Mutating a minibinder against an alpha/beta hydrolase fold protein

The target was an alpha/beta hydrolase fold-3 domain-containing protein from seed plants, possibly a single domain of it. Its site offered an exposed strand and neighboring helices, rich in hydrophobic side chains.

Target sequence: MTRTSHGSVIMEISTGFFLLDSSGANLVHHVAARAGEVDLSPVRLAGGIPVHPGFVRSERSKSEMEQPESPFLTLDMVDRFLKLALPKGCSKDHPFTCPMGPAAPPLDSLNLPPFLLCVAETDLIRDTEMEYYEAMKKADKDVELLINPGVGHSFYLNKIAVDMDPNTAAQTTGLLEGIVEFIKKH

Starting binder, 70 residues: MKYFLRLLKTPNGDTVWAIVDENGDIPVVYGVSKKGVKSILNIDDDDDDDELVPVIPESFAEKLVEFLNS

In silico complex, binder last:
Amino acid sequence: MTRTSHGSVIMEISTGFFLLDSSGANLVHHVAARAGEVDLSPVRLAGGIPVHPGFVRSERSKSEMEQPESPFLTLDMVDRFLKLALPKGCSKDHPFTCPMGPAAPPLDSLNLPPFLLCVAETDLIRDTEMEYYEAMKKADKDVELLINPGVGHSFYLNKIAVDMDPNTAAQTTGLLEGIVEFIKKH
Amino acid sequence: MKYFLRLLKTPNGDTVWAIVDENGDIPVVYGVSKKGVKSILNIDDDDDDDELVPVIPESFAEKLVEFLNS
């Protein structure tokens, strides 16, 4: 039944995907984990598409130490995310920002749909996003990886670069094509 | 199959940004209100803020719709 009724957001979606970016992409994981705890029939979450998710931990990663900052993500922004998203007193090791860490439920205990994890090669937080990917693989989860070479965090938001820089344009197209392919596959 | 962008309201009054097909099915959710996020995550919070969680920009969603329709 696709007819709208008064209920939760999940109850409004018959079959679909969650596609969010940056700090919103953290919700793709947590919403999918919550959806897997309940029988939502006839509603089915077919997949999750976290784009450049804000997965981090308290200890700085190599990419956070070595990659250039960008207009869309600085180390200060990474650290300040806690104040906006997390309860007071929480560190970046909190399950919301670190779902692959020891404070979060074990990934192998979750019932997750297929995921397409989208990562930019020169993203400041690339390494912790990859730690999430590797943890998901180790937990035998259905996760696919899309890496865009030569671009940084949220590169597709830089309209001037998307319009003028051939590599940024090509990577934006590649990201769109990869997402469409994933949606059509599932 | 044709896809287009829609801004939807749930019965609870939460805002959802979606790509829907011509049959009215919602294949992709790309934005949810902060209130909607709390409802989905079962967070007990008195804050009824309509502030949206960061979303894929509408221009990117438009391109995604274009690719889906090609």
């Amino acid at each position: 039944m696709t007819r709208t009724s008064h209920g939760s957001v999940i109850m409004e979606i018959s079959t679909g995907f969650f596609l969010l970016d940056s700090s919103g992409a953290n919700l793709v994981h947590h919403v999918a984990a919550r959806a897997g705890e309940v029988d939502l029939s006839p509603v089915r979450l077919a997949g999750g598409i976290p784009v450049h998710p804000g997965f981090v931990r308290s200890e700085r990663s190599k990419s956070e130490m070595e990659q250039p900052e960008s207009p869309f993500l600085t180390l200060d922004m990474v650290d300040r995310f806690l104040k906006l998203a997390l309860p007071k007193g929480c560190s970046k090791d909190h399950p919301f920002t670190c779902p692959m860490g020891p404070a979060a439920p074990p990934l192998d205990s979750l019932n997750l749909p297929p995921f397409l994890l989208c990562v930019a090669e020169t993203d400041l937080i690339r390494d912790t996003e990859m730690e999430y990917y590797e943890a998901m693989k180790k937990a035998d989860k259905d996760v696919e990886l899309l890496i865009n070479p030569g671009v940084g965090h949220s590169f597709y938001l830089n309209k001037i670069a998307v319009d003028m820089d051939p590599n940024t344009a090509a990577q934006t197209t590649g990201l769109l094509e990869g997402i469409v392919e994933f949606i059509k596959k599932h | 199959m044709k896809y287009f962008l829609r801004l939807l309201k749930t019965p609870n009054g939460d805002t959802v940004w979606a790509i829907v097909d011509e049959n009215g099915d919602i294949p992709v959710v790309y934005g949810v209100s902060k209130k909607g996020v709390k409802s989905i995550l079962n967070i007990d919070d008195d804050d009824d803020d309509d502030e949206l969680v960061p979303v894929i920009p509408e221009s990117f969603a438009e391109k995604l719709v274009e690719f889906l329709n090609s």

All structures and outcomes here were computed, not measured: each mutation's effect was inferred from how a model rated the predicted interface. Mutated positions always belong to the binder, and the starting sequence served as the first running best.

The first design had glycine in place of Ile40, which rested against target Val31, and phenylalanine in place of Leu64, which lay on target Leu176 and Ile179. The pair was predicted to diminish binding, and no reliable pose emerged. Lost packing at 40 or crowding at 64 could have been responsible.

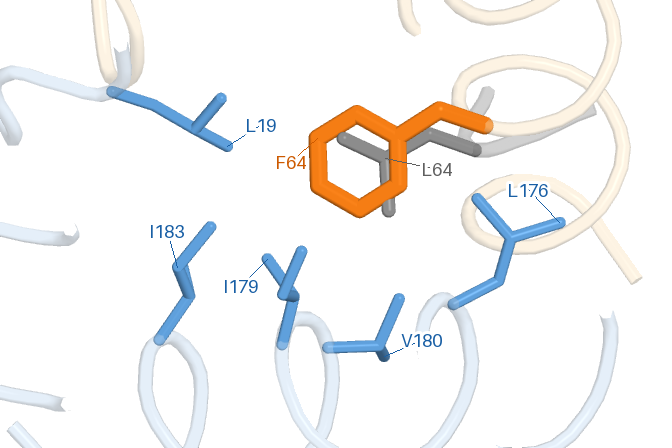
Phenylalanine in place of Leu64 near target Leu176 and Ile179, with the old side chain gray, the new one orange and target residues blue. Dashes in these pictures mark polar contacts in a single prediction; only those that persist from model to model count as bonds in the text.

Next came lysine alone in place of Leu64, the partner of target Leu176 and Ile179. This was expected to hurt. The binder's placement became uncertain, probably because a charge is costly to bury against hydrocarbon.

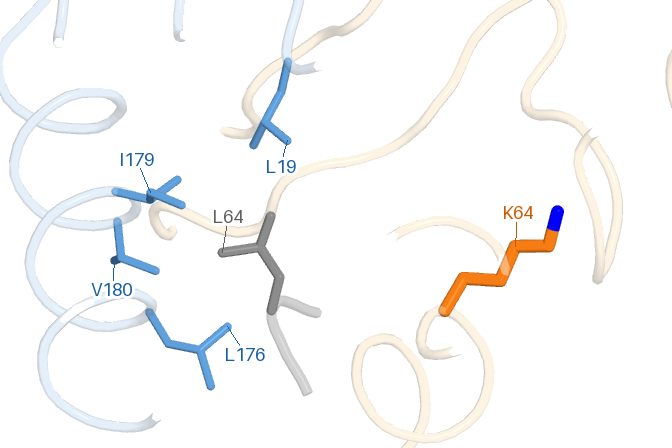
Lysine in place of Leu64, overlaid on the earlier pose near target Leu176 and Ile179.

Leucine in place of Val29 came with lysine in place of Tyr30. Val29 had made backbone hydrogen bonds to target Phe17 and Leu19 and leaned on Phe18, while Tyr30 grazed target Leu19 and Leu20. Predicted binding diminished, with no dependable pose. Both new residues favor strands less, which may have loosened the pairing.

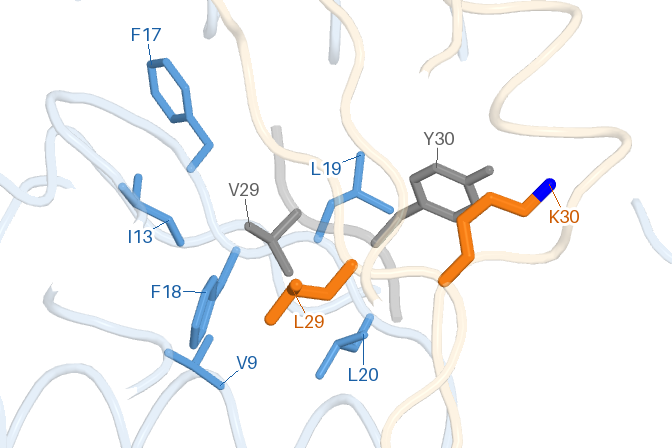
Leucine and lysine in place of Val29 and Tyr30, overlaid on the earlier pose near target Phe17 through Leu20.

Another design put leucine in place of Ile26, a loop residue brushing target Glu12, Ile13, Thr15 and Gly16. It was expected to hurt. The model could not place it confidently, and such faint contacts hardly explained why.

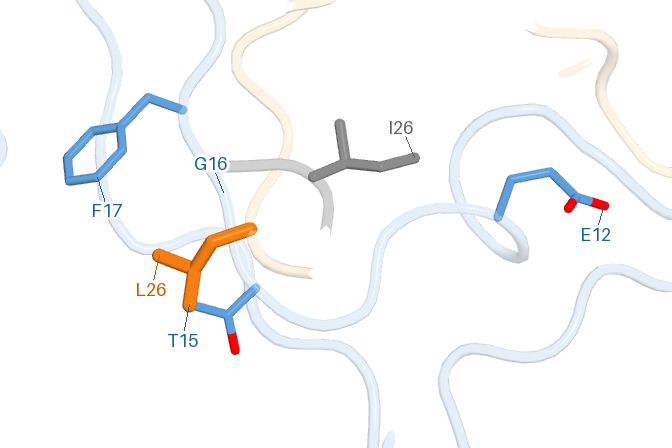
Leucine in place of Ile26, overlaid on the earlier pose near target Glu12, Thr15 and Gly16.

Aspartate in place of Ser70 altered the binder's last residue, which just reached target Lys184. Predicted binding was about the same, and the running best stood. The aspartate found no lasting partner, suggesting that this end contributed little.

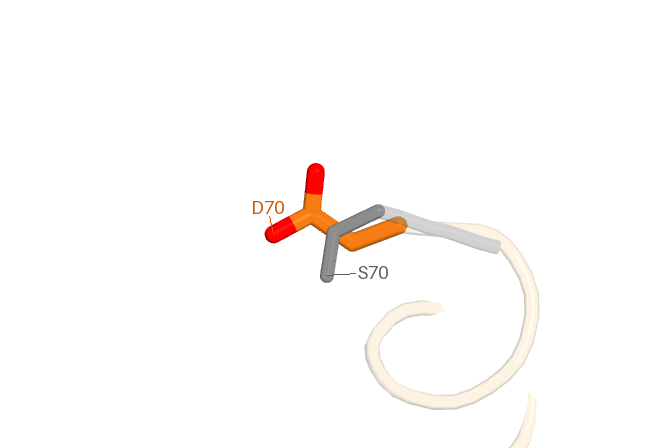
Aspartate in place of Ser70, with no target residue close enough to draw.

Valine in place of Ile56 shortened a side chain lying on target Leu19, Leu20 and Asp21. This was expected to make little difference and was not kept. Valine lost Asp21 but held both leucines, apparently the contacts that mattered more.

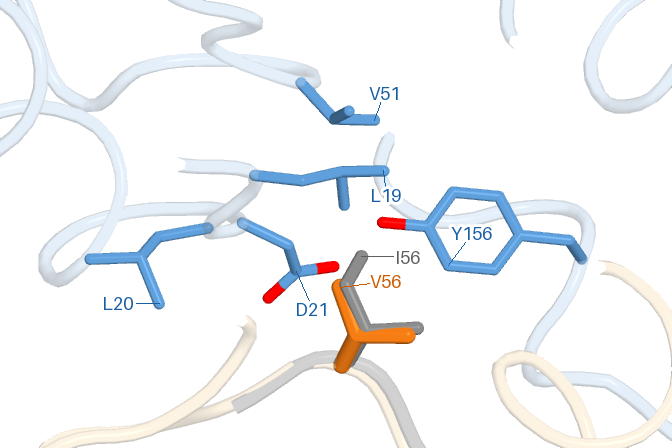
Valine in place of Ile56, beside target Leu19, Leu20 and Asp21.

Histidine went in place of Phe60, whose ring sat among target Tyr156, Leu175, Leu176 and Ile179. The mutation was predicted to diminish binding. No convincing pose remained; a smaller, polar ring presumably suited this greasy pocket poorly.

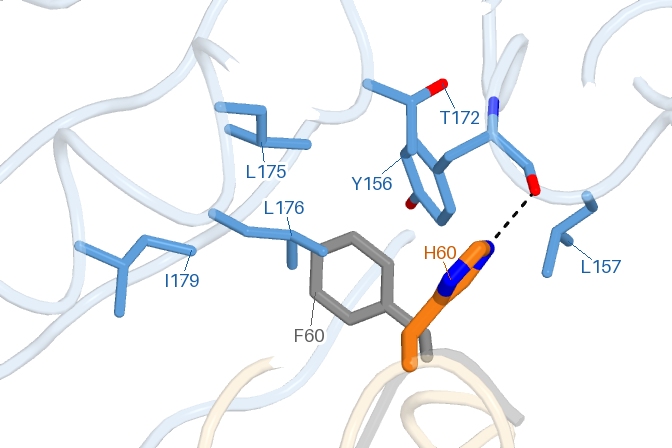
Histidine in place of Phe60, among target Tyr156, Leu175, Leu176 and Ile179.

The next design combined isoleucine in place of Leu8 with asparagine in place of Pro11, neither of which had touched the target steadily. Together they were predicted to boost binding, and this became the running best. The new residues also lacked steady contacts, leaving the gain unexplained and neither mutation singled out.

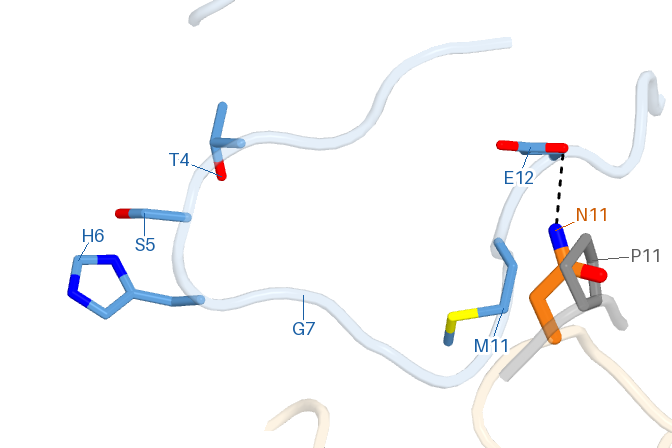
Asparagine in place of Pro11, near target Thr4, Ser5 and His6.

Leucine in place of Thr10, which skimmed target Val9 and Met11, was joined by arginine in place of Phe60, whose pocket now included target Thr172. The combination was expected to hurt badly. It gave no trustworthy pose. A charge in that pocket was the likelier cause, though the leucine could have contributed.

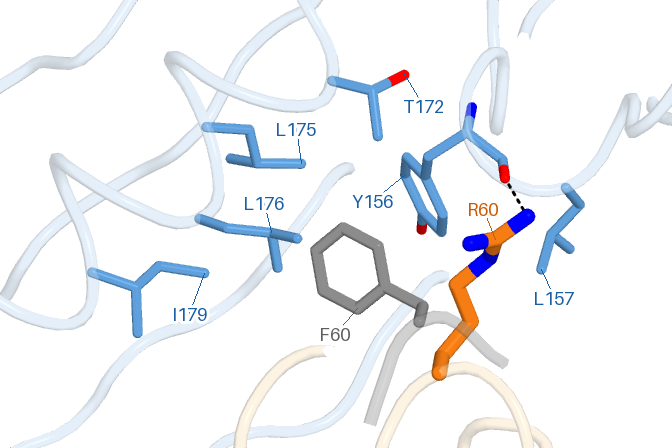
Arginine in place of Phe60, near target Tyr156, Thr172, Leu176 and Ile179.

Serine was tried in place of Val55, a loop residue in glancing contact with target Asp21. This was expected to help, and the serine joined the running best. It touched target Leu20 and Asp21 only lightly; a small polar group may have suited this fringe position.

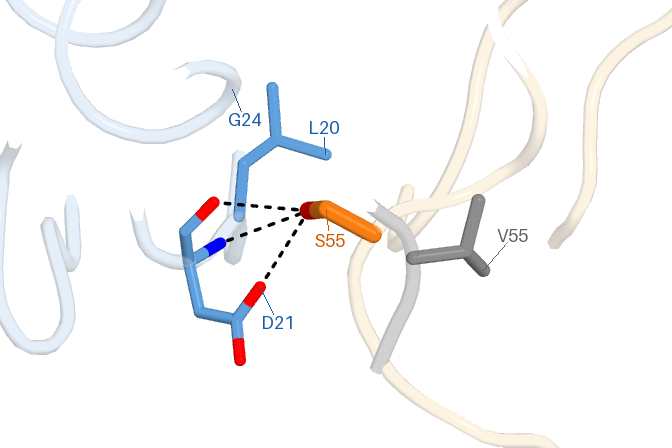
Serine in place of Val55, near target Leu20, Asp21 and Gly24.

Valine then went in place of Ile26, which by now nestled against target Ile13. With predicted binding essentially unchanged, the isoleucine stayed. Valine traded that packing for a backbone hydrogen bond to target Ser14. Unlike leucine, it shares isoleucine's branch next to the backbone, perhaps the feature this loop preferred.

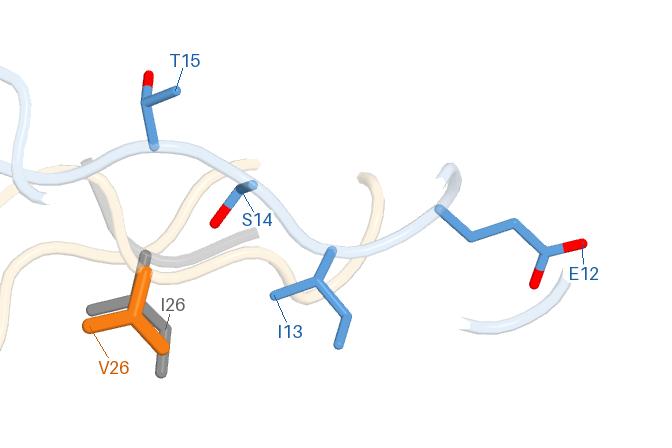
Valine in place of Ile26, beside target Ile13 and Ser14.

One design paired tyrosine in place of Asp25, which hydrogen-bonded to target Ser14, with glutamate in place of Asp47, which had no regular partner. Binding was predicted to diminish. Tyrosine spread over target Glu12, Ile13 and Ser14, while glutamate stayed clear of the target. The added packing may not have repaid the lost hydrogen bond.

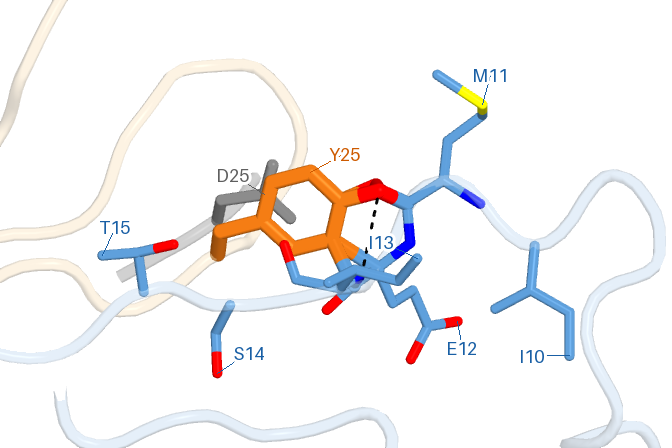
Tyrosine in place of Asp25, near target Glu12, Ile13 and Ser14.

Proline in place of Val29 altered the residue that paired with the backbone of target Phe17 and Leu19. It was predicted to diminish binding sharply. The pose became unreliable, plausibly because proline has no amide hydrogen to donate and distorts strands.

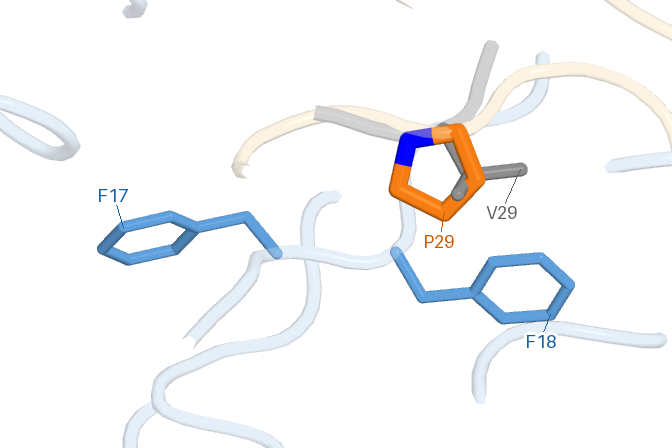
Proline in place of Val29, beside target Phe17 and Phe18.

Threonine in place of Tyr30, at the edge of target Leu19 and Leu20, accompanied tyrosine in place of Leu41, which pressed on target Leu27 and His30. These mutations were expected to hurt greatly, and no credible pose resulted. Tyrosine may have crowded the target helix, although losing Tyr30 could also have mattered.

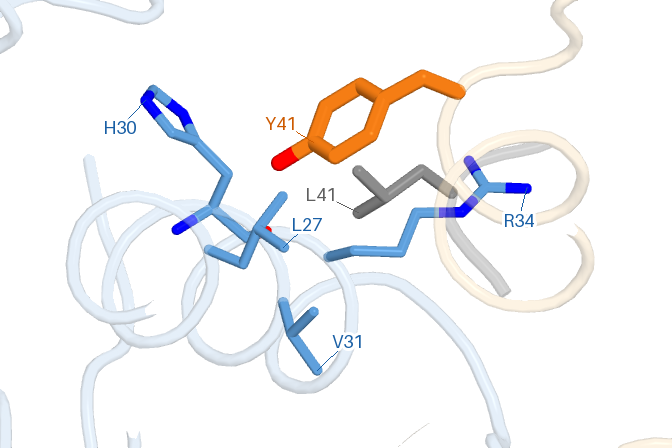
Tyrosine in place of Leu41, overlaid on the earlier pose near target Leu27, His30 and Val31.

Valine was placed in place of Pro27, a strand residue whose backbone hydrogen-bonded to target Phe17. This was predicted to boost binding greatly and became the running best. The Phe17 pairing survived while the pose shifted. Binder Lys9 and Asn11 gained backbone hydrogen bonds to target Ser5, Asn11 also bonded to target His6, and binder Val28 left target Leu19. Valine probably made a more regular strand, letting the binder's first strand pair with the target's N-terminus.

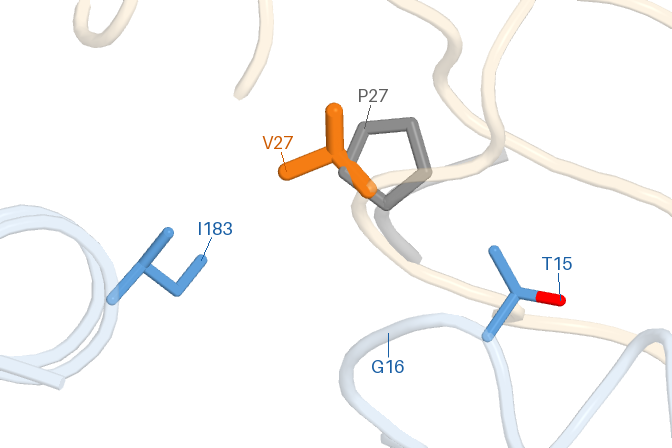
Valine in place of Pro27, near target Thr15, Gly16 and Ile183.

Aspartate in place of Gly31 added a side chain where the binder scarcely met target Leu20. The mutation was expected to hurt severely. Aspartate still only brushed Leu20, but the pose moved: the bonds to target Ser5 and His6 vanished, and binder Val28 returned to target Leu19. There may have been too little room for a charged group.

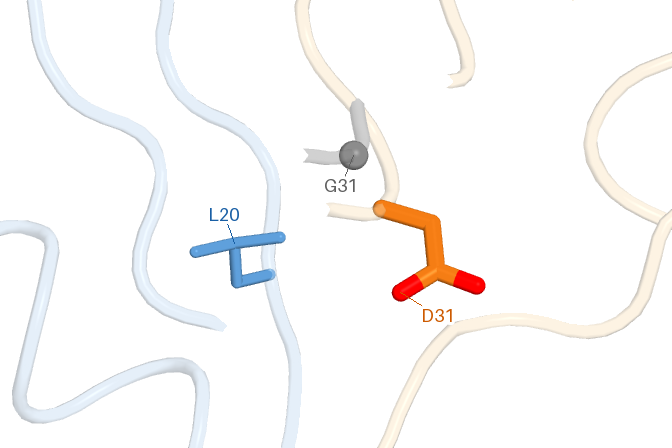
Aspartate in place of Gly31, beside target Leu20.

Tryptophan went in place of Lys9, whose backbone paired with target Arg3 and Ser5. Predicted binding diminished steeply. Tryptophan held no steady contact, binder Asn11 lost its bonds, and binder Ile26 left target Thr15. The bulky ring seemingly disrupted the pairing, even though those bonds ran through the backbone.

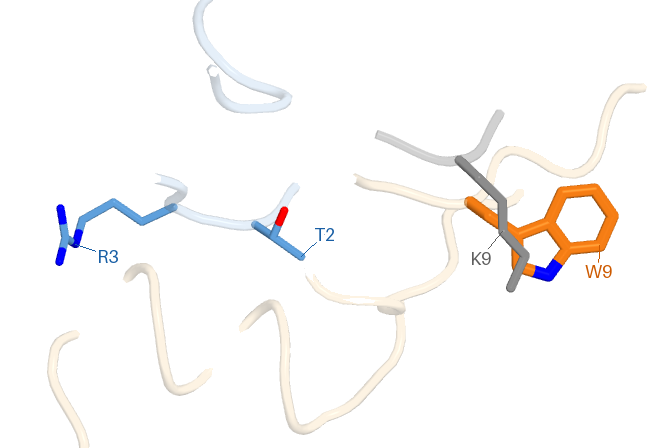
Tryptophan in place of Lys9, near target Thr2 and Arg3.

Alanine in place of Leu7 came with glycine in place of Phe60. Leu7 had paired with the backbone of target Met1 and Arg3 and covered Thr2, while Phe60 filled its hydrophobic pocket. A large drop in binding was predicted. Alanine lost steady contact, glycine merely grazed target Leu176, and the bonds to target Ser5 and His6 disappeared. Two anchors had probably weakened at once, so their shares could not be separated.

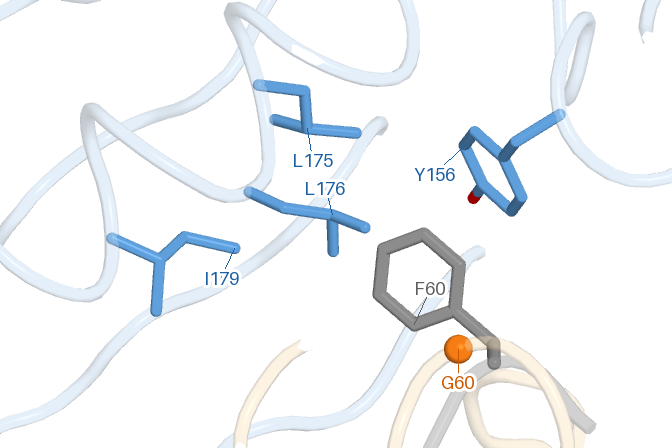
Glycine in place of Phe60, near target Tyr156, Leu175, Leu176 and Ile179.

The best design overall carried isoleucine in place of Leu8, asparagine in place of Pro11, valine in place of Pro27 and serine in place of Val55. It was predicted to bind far better than the start, with a confidently modelled interface.

Final binder: MKYFLRLIKTNNGDTVWAIVDENGDIVVVYGVSKKGVKSILNIDDDDDDDELVPSIPESFAEKLVEFLNS

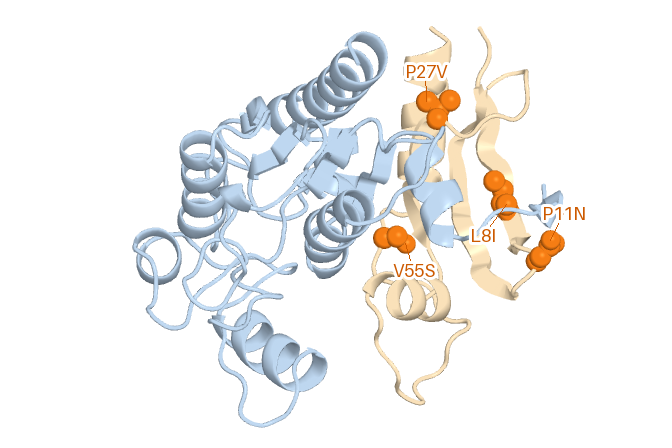
The final complex, with the target pale blue, the binder pale orange and side chains that differ from the start as orange spheres.

Taken together, the predictions favored a binder that paired with two target strands. Binder Leu7, Lys9 and Asn11 ran along target Met1 to His6, while binder Val27 and Val29 met the backbone of target Phe17 and Leu19. Strand-friendly valine suited both 27 and 29, and proline was disfavored at either, as were tryptophan at 9 and aspartate in place of Gly31.

Around these strands, the predictions favored hydrophobic side chains: phenylalanine at 60 among target Tyr156, Leu175, Leu176 and Ile179, leucine at 64 beside it, and isoleucine or valine at 26 and 56. Binder Ile40 and Leu41 covered the target helix around Val31, though neither was mutated alone. Polar or charged groups were best kept out of 60 and 64, and were accommodated at peripheral positions such as 55 and 70.